Interviewer: The target is UPF0125 protein GXP23_05470, from Gammaproteobacteria.

Target sequence: MSDLSNYSSKDATTIHVEVIFALPDEQTVIEVELPGQATVDDAIRQSKIMEKYPEIDLEINKTGIFGKLTKRDTVLHPDDRVEIYRPLIADPKAIRKQRAKIRGKLKDY

Starting minibinder sequence: SRREERARILASNYKYQGNLIVDLMKADPSPEGRARLMRAFEHIREEAKGNPYALAIMAEILRQLQ

This is the structural model for those sequences.
């Protein structure tokens, strides 16, 4: 029986996905290469987007793929776009917490 | 183009926001809850001005809210 471990170490089993956090005035798109069977959570971790945006809290910010709310353990397909959403405006507790984290970046609104 | 791609990505975020507003209205149809959620929807729609992909999504969601 052939040793499939050598074969699977090649890029043939990797996928490319995007991870985004989109704000009205700016957005970050990070391309990530992952193993096949990688999940939404794997993409977010690999992207390090939460280091750029420490205000992201995955218990508050929901996630999805192409605008559809998706669980973090969902297996990805090639070219998926993992999206981290802003808190809903009608949830003032989440919005207040988010604004406190980024207060110095907000302009005169 | 890169500009069109950015607009489509941002529209996906507005799609999430609008769909969540619809779900919240179904869960709490009180007049006070509906008014709060309509104000949130109008705020999001104003932010989306200038993004044709987002405006198309917002128009469809608005029909569901009325």
């Amino acid at each position: 029986m052939s040793d499939l471990s050598n074969y699977s170490s090649k890029d043939a089993t990797t996928i490319h996905v995007e991870v985004i956090f989109a704000l009205p005035d700016e957005q970050t798109v990070i391309e990530v290469e992952l193993p096949g069977q990688a999940t939404v959570d794997d993409a977010i971790r690999q992207s390090k987007i939460m280091e750029k945006y420490p205000e992201i809290d995955l218990e508050i910010n929901k996630t999805g793929i192409f605008g559809k709310l998706t669980k973090r353990d969902t297996v990805l397909h090639p070219d998926d776009r993992v999206e981290i959403y802003r808190p809903l405006i009608a949830d003032p507790k989440a919005i207040r917490k988010q604004r406190a984290k980024i207060r110095g970046k907000l302009k005169d609104y | 183009s890169r500009r069109e791609e950015r607009a489509r990505i941002l529209a996906s975020n507005y799609k999430y926001q609008g769909n969540l507003i619809v779900d919240l209205m179904k869960a709490d149809p009180s007049p006070e809850g509906r008014a709060r959620l309509m104000r949130a929807f109008e705020h999001i729609r104003e932010e989306a001005k200038g993004n044709p992909y987002a405006l198309a999504i917002m128009a469809e969601i608005l029909r569901q809210l009325q």

Designer: Every structure and binding outcome discussed here is a computed prediction, not a measurement.

Interviewer: What does E47P do, in the binder's second helix?

Designer: It scores below the starting sequence. Neither version docks with confidence, so contacts cannot explain why. Proline lacks the backbone NH that a helix normally uses, and may disturb the fold.

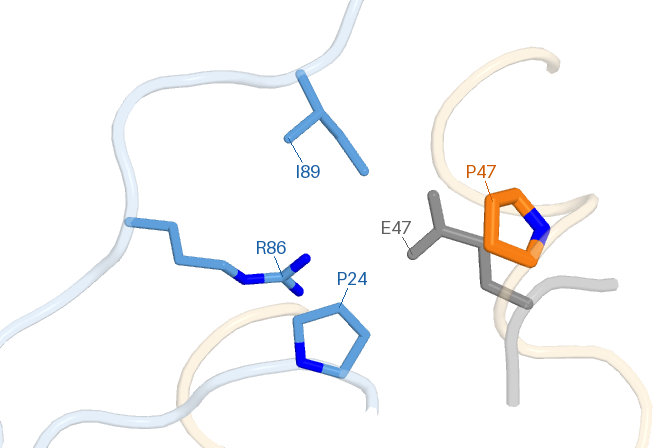
E47P is shown near Pro24, Arg86 and Ile89, with the old side chain gray, the new one orange and target residues blue. In every panel, a dashed line is a polar contact in that particular model; some don't hold up in repeat predictions, and the text doesn't count them.

Interviewer: And H43Q, in the same helix?

Designer: The score is essentially unchanged. Exchanging the histidine ring for a flexible amide leaves the binding mode as uncertain as before.

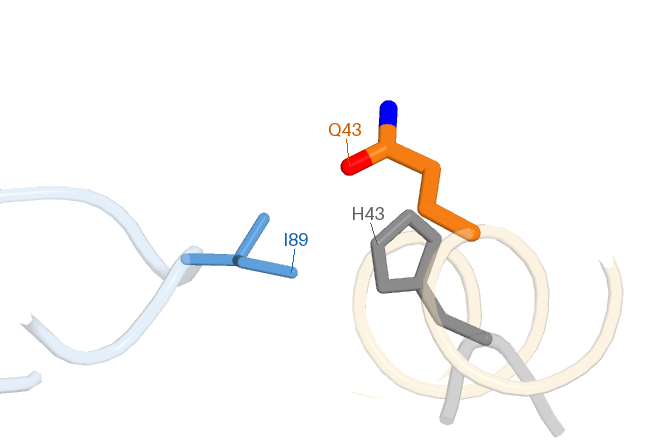
H43Q is shown with the target's Ile89.

Interviewer: How does E5L fare?

Designer: The calculation disfavors it. A charged side chain in the first helix becomes hydrophobic, but with no reliable placement on the target, the cause is unclear.

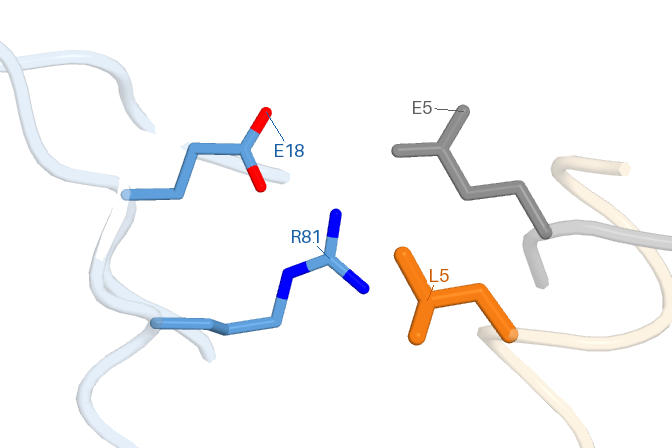
E5L appears beside the target's Glu18 and Arg81.

Interviewer: What about K15R?

Designer: It scores about level with the parent sequence. This first-helix position keeps its positive charge, and the model still finds no convincing way to dock.

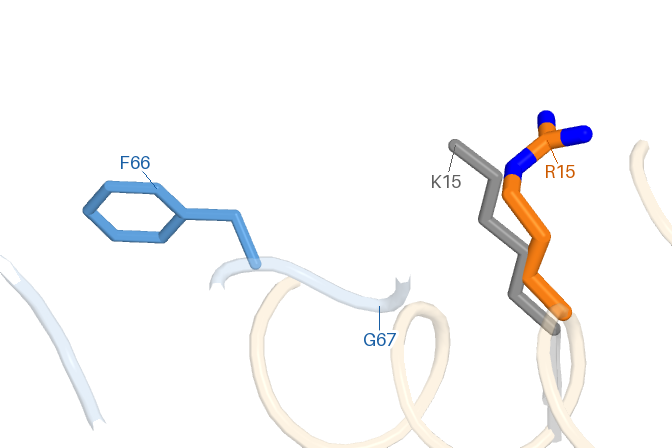
K15R is drawn with the target's Phe66 and Gly67.

Interviewer: And its neighbor, with Y16K?

Designer: That design is inferior by the score. A broad aromatic ring gives way to a flexible, charged chain, though neither complex is defined well enough to identify a lost contact. The starting sequence remains the parent.

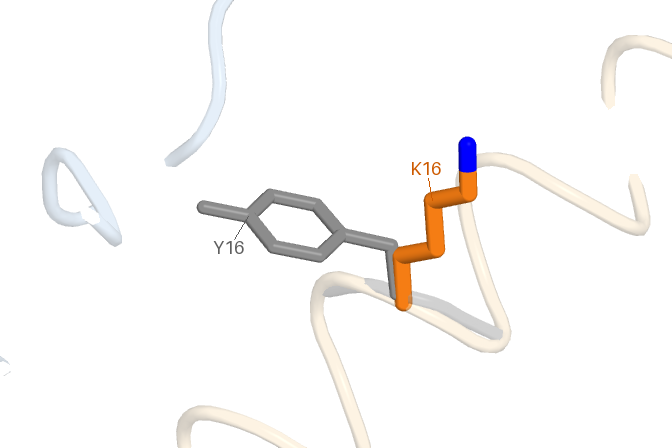
Y16K is shown with the old binder overlaid on the new pose and no target residue close enough to draw.

Interviewer: What happens with N13Q?

Designer: Predicted affinity increases greatly, and this becomes the parent sequence. The binder now has a credible pose, in which Gln13, on the first helix, packs against the target's loop residues Tyr85 and Arg86 and hydrogen-bonds to the Arg86 backbone. Glutamine is one methylene longer than asparagine, which plausibly lets the same amide reach the loop. It also suits a helix better.

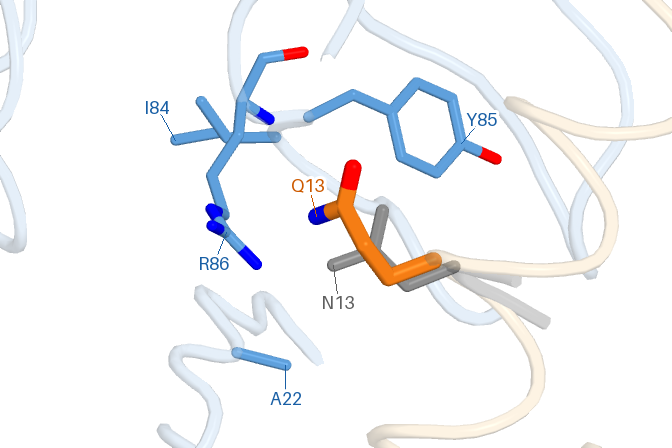
N13Q is shown among the target's Ala22, Ile84, Tyr85 and Arg86.

Interviewer: What does L10M do on that background?

Designer: Predicted affinity hardly moves, so Leu10 stays. Leucine rests against the target's Ala22 and Pro24, and methionine does the same while adding Leu23. A backbone hydrogen bond also appears between binder Arg6 and target Gln27. Either hydrophobic side chain seems adequate for this nonpolar patch, and the added contacts bring no clear gain.

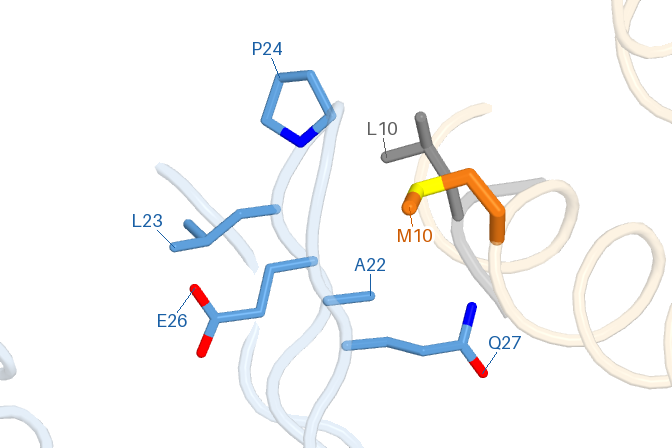
L10M is drawn with the target's Ala22, Leu23, Pro24, Glu26 and Gln27.

Interviewer: How about E5R+Q17E, both in the first helix?

Designer: The pair is predicted to stabilize the complex and is carried forward. Binder Glu5 has no lasting contact, whereas Arg5 forms a salt bridge with Glu18 on a target strand. Binder Gln17 hydrogen-bonds to the backbone of the target's Arg86 and Pro87; Glu17 trades that for a salt bridge with Arg86 and still packs against Leu88. The backbone hydrogen bond between binder Arg6 and target Gln27 appears here too. Matching opposite charges is a likely explanation, but neither mutation can take the credit alone.

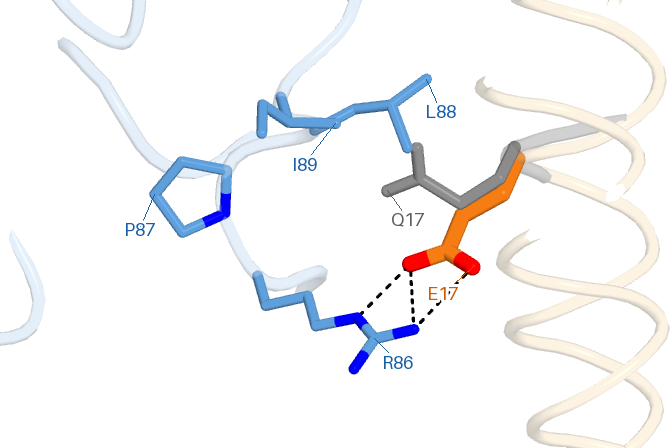
Q17E is shown alongside the target's Arg86, Pro87, Leu88 and Ile89.

Interviewer: What comes of Q13D?

Designer: It scores far below the parent sequence. Binder Gln13 lies against the target's Tyr85 and Arg86, and with aspartate the docking becomes unreliable. A nearby arginine might seem to invite an acid, but aspartate is as short as the original asparagine, and its charge may be costly to bury.

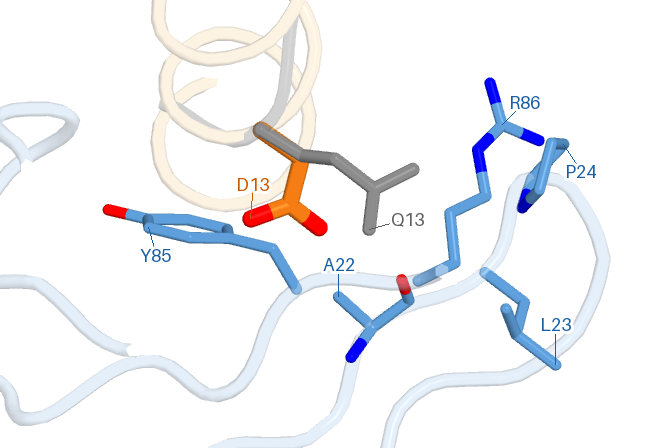
Q13D is overlaid on the earlier design's pose, near the target's Ala22, Leu23, Pro24, Tyr85 and Arg86.

Interviewer: And L24Y+E47K?

Designer: The calculation strongly disfavors that design. In the first helix, Leu24 grazes the target's Ala90 and Asp91, while Tyr24 only brushes Leu88. Binder Glu47 packs against target Pro24 and forms a salt bridge with Arg86, but Lys47 holds no contact. Binder Glu17 loses its bridge to Arg86 as well. Lysine may be repelled by that arginine, although the bulkier tyrosine could share the blame.

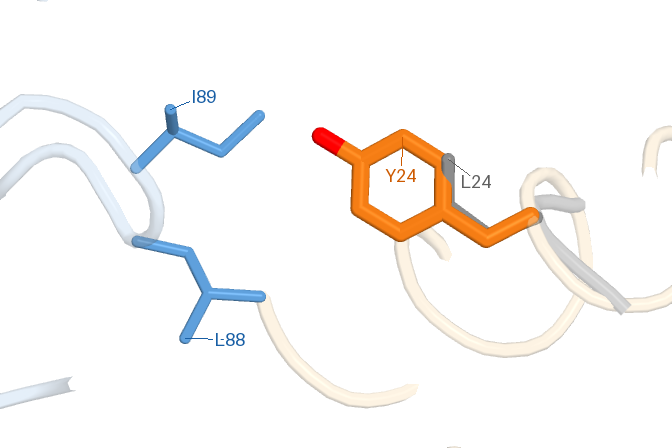
L24Y is shown near the target's Leu88 and Ile89, with the old binder overlaid on the new pose.

Interviewer: What is the result for L10S+S12W?

Designer: Predicted affinity decreases sharply, and the pose is no longer trustworthy. In the parent sequence, Leu10 covers the target's Leu23 and Pro24, while Ser12 hydrogen-bonds to its strand residues Arg81 and Glu83. The mutations shrink a hydrophobic contact and put a large ring where a small hydroxyl fits. Either could be responsible.

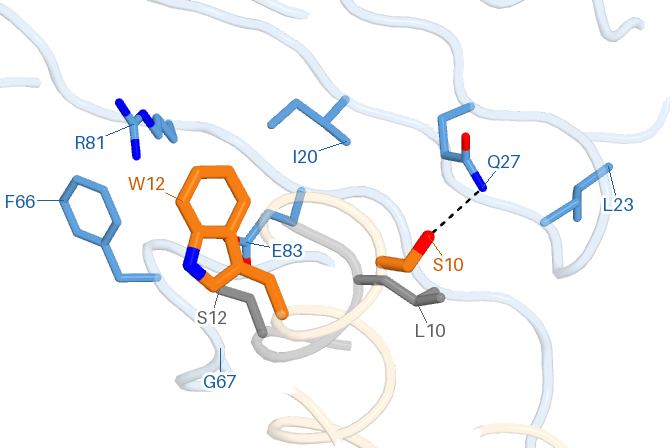
L10S+S12W is drawn with the target's Ile20, Leu23, Gln27, Phe66, Gly67, Arg81 and Glu83.

Interviewer: What does R2P do?

Designer: It scores about the same and is not kept. Neither residue engages the target, and proline is often tolerated at the very start of a helix.

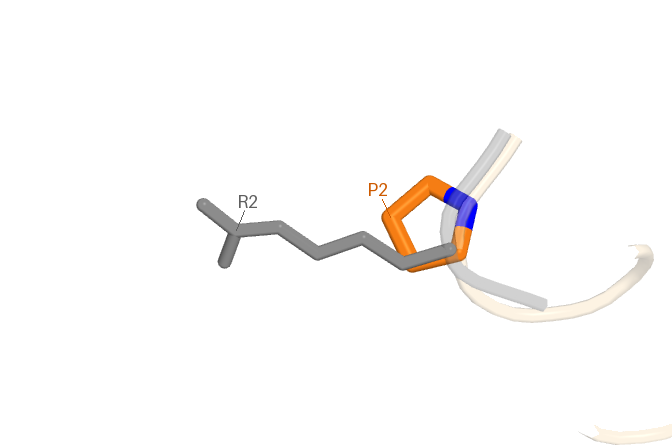
R2P is shown with no target residue near enough to draw.

Interviewer: And G33N, in the second helix?

Designer: It is superior by the score and becomes the parent sequence. Contacts do not explain this, since neither glycine nor asparagine makes a persistent one with the target. Replacing a flexible glycine might steady the binder's helix, but that is only an inference.

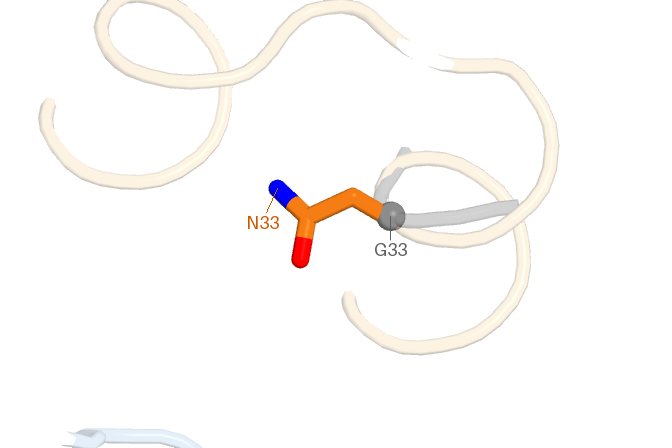
G33N is pictured without target residues, as none lies close enough.

Interviewer: How does A27E+R36T compare?

Designer: It is predicted to destabilize the complex. Position 27, in the binder's first helix, has no sustained target contact with either residue. In the second helix, Arg36 hydrogen-bonds to the backbone of target Ala90, and the much shorter threonine loses that bond. This is a plausible cause, though an effect of Glu27 cannot be excluded.

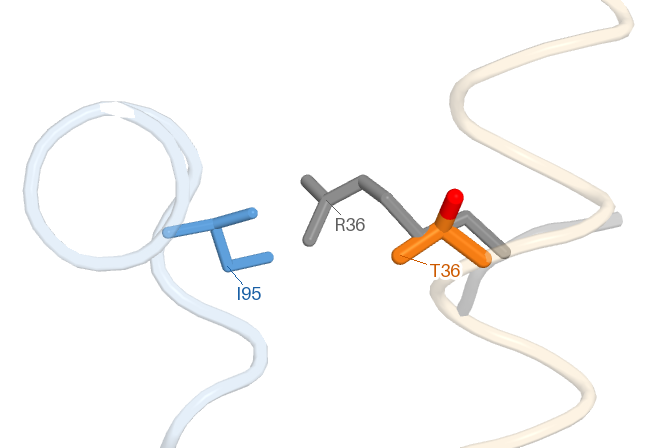
R36T is shown near the target's Ile95, with the old binder overlaid on the new pose.

Interviewer: What about Q13E+E47D?

Designer: That design is far inferior by the score. Binder Gln13 packs against target Arg86, and Glu47 pairs with that arginine while touching Pro24; after the mutations, no dependable pose remains. Glutamate keeps glutamine's length but brings another negative charge toward an arginine already served by the binder's Glu17 and Glu47. Aspartate keeps the charge at position 47 but shortens its reach. The two effects cannot be separated.

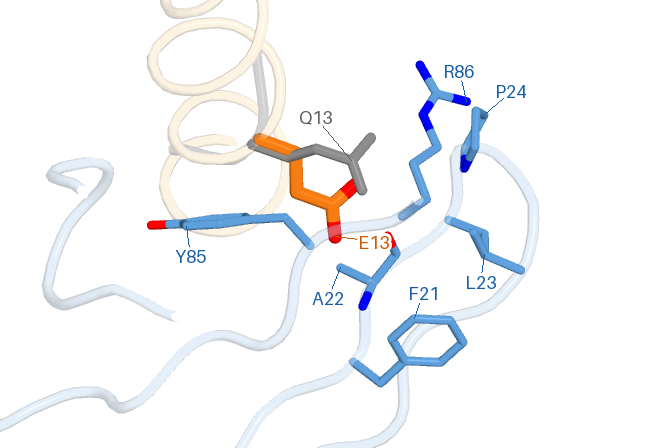
Q13E is overlaid on the earlier design's pose, with the target's Phe21, Ala22, Leu23, Pro24, Tyr85 and Arg86.

Interviewer: And L20R+L55E?

Designer: Predicted affinity stays roughly where it is, and the parent sequence is retained. Leu20, in the first helix, packs against the target's Leu88 and Asp91. Arginine keeps the Leu88 contact and forms a salt bridge with Asp91, but binder Ile21 loses touch with Leu88. The gain and loss may offset each other. Position 55, in the third helix, stays out of the interface.

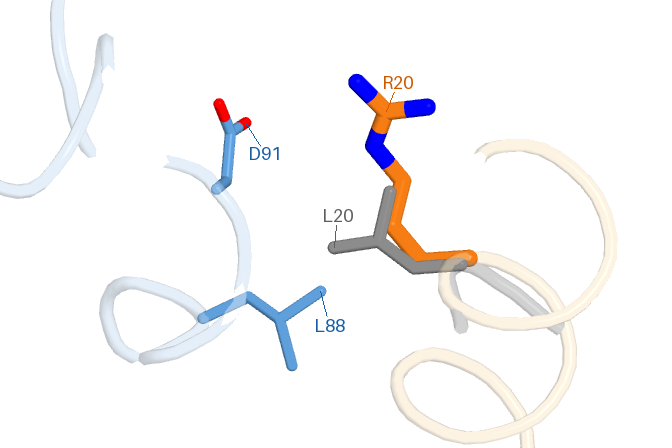
L20R is drawn beside the target's Leu88 and Asp91.

Interviewer: What happens with Y16H+E47Q?

Designer: The calculation disfavors it by a wide margin. Binder Tyr16 packs against the target's Lys62, Leu69 and Tyr85, with a backbone-to-backbone hydrogen bond to Gly67. The smaller histidine keeps those packing partners but loses the bond. Binder Gln47 makes only a hydrogen bond to target Arg86, giving up the salt bridge and the Pro24 contact. Binder Ile21 also comes away from target Leu88. Both mutations appear to loosen the fit, so neither can be singled out.

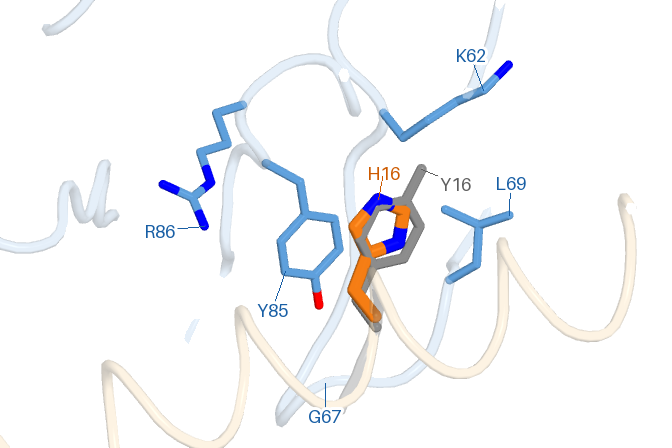
Y16H is shown among the target's Lys62, Gly67, Leu69, Tyr85 and Arg86.

Interviewer: What does R2P do in the current parent sequence?

Designer: Again the score barely changes, and Arg2 stays. This end of the binder has no stable hold on the target with either residue.

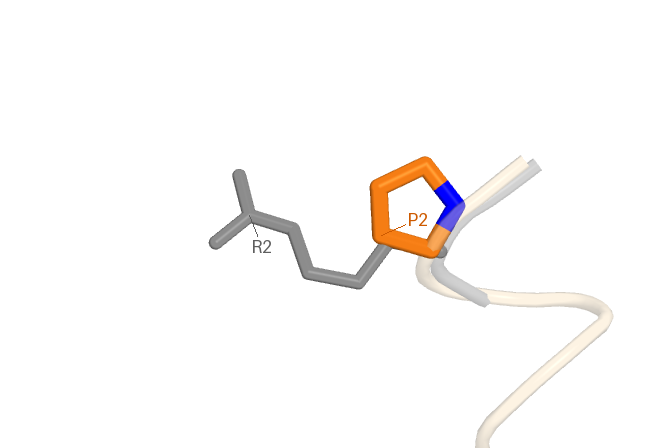
R2P appears with no target residue in drawing range.

Interviewer: Which design is best overall?

Designer: The one carrying E5R+N13Q+Q17E+G33N. It scores far above the starting sequence, and its interface is predicted with confidence.

Its sequence is: SRRERRARILASQYKYEGNLIVDLMKADPSPENRARLMRAFEHIREEAKGNPYALAIMAEILRQLQ

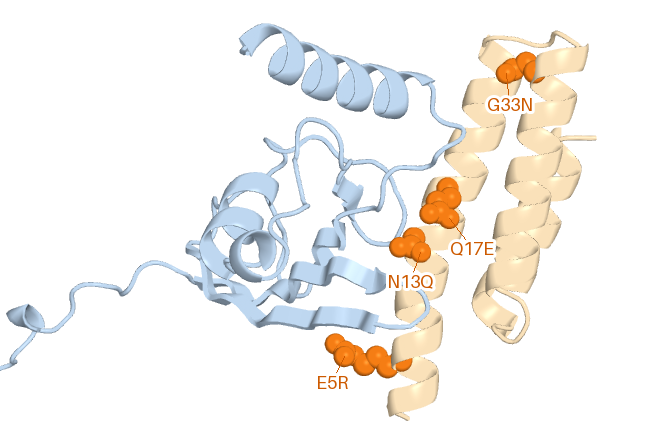
The final complex shows the target in pale blue, the binder in pale orange and the mutated side chains as orange spheres.

Interviewer: So what does this target want from a binder?

Designer: The predictions favor a first helix that carries most of the interface, with help from the second. The target's Arg86 is central. Binder position 13 packs against it and prefers glutamine, a long, neutral side chain, to asparagine or aspartate. Glutamates at binder positions 17 and 47 pair with its charge, while Arg5 complements the target's Glu18.

Around these, the best design uses hydrophobic side chains: Ile9 against the target's Ile20, leucine or methionine at position 10 against Ala22 through Pro24, and Leu20 and Ile21 against Leu88, with Leu24 beside Asp91. The large ring of binder Tyr16 covers the target's Lys62, Leu69 and Tyr85. The small Ser12 hydrogen-bonds to target Arg81 and Glu83, and the long Arg36 reaches the backbone of target Ala90. Away from the interface, asparagine is favored over glycine at binder position 33.

The calculations argue against an acid at binder position 13 and against replacing Glu47, reducing the bulk of Leu10 or Tyr16, enlarging Ser12 or Leu24, or shortening Arg36. Much of that evidence comes from paired mutations, so the individual warnings are tentative. An added contact, even a salt bridge, does not guarantee higher predicted affinity.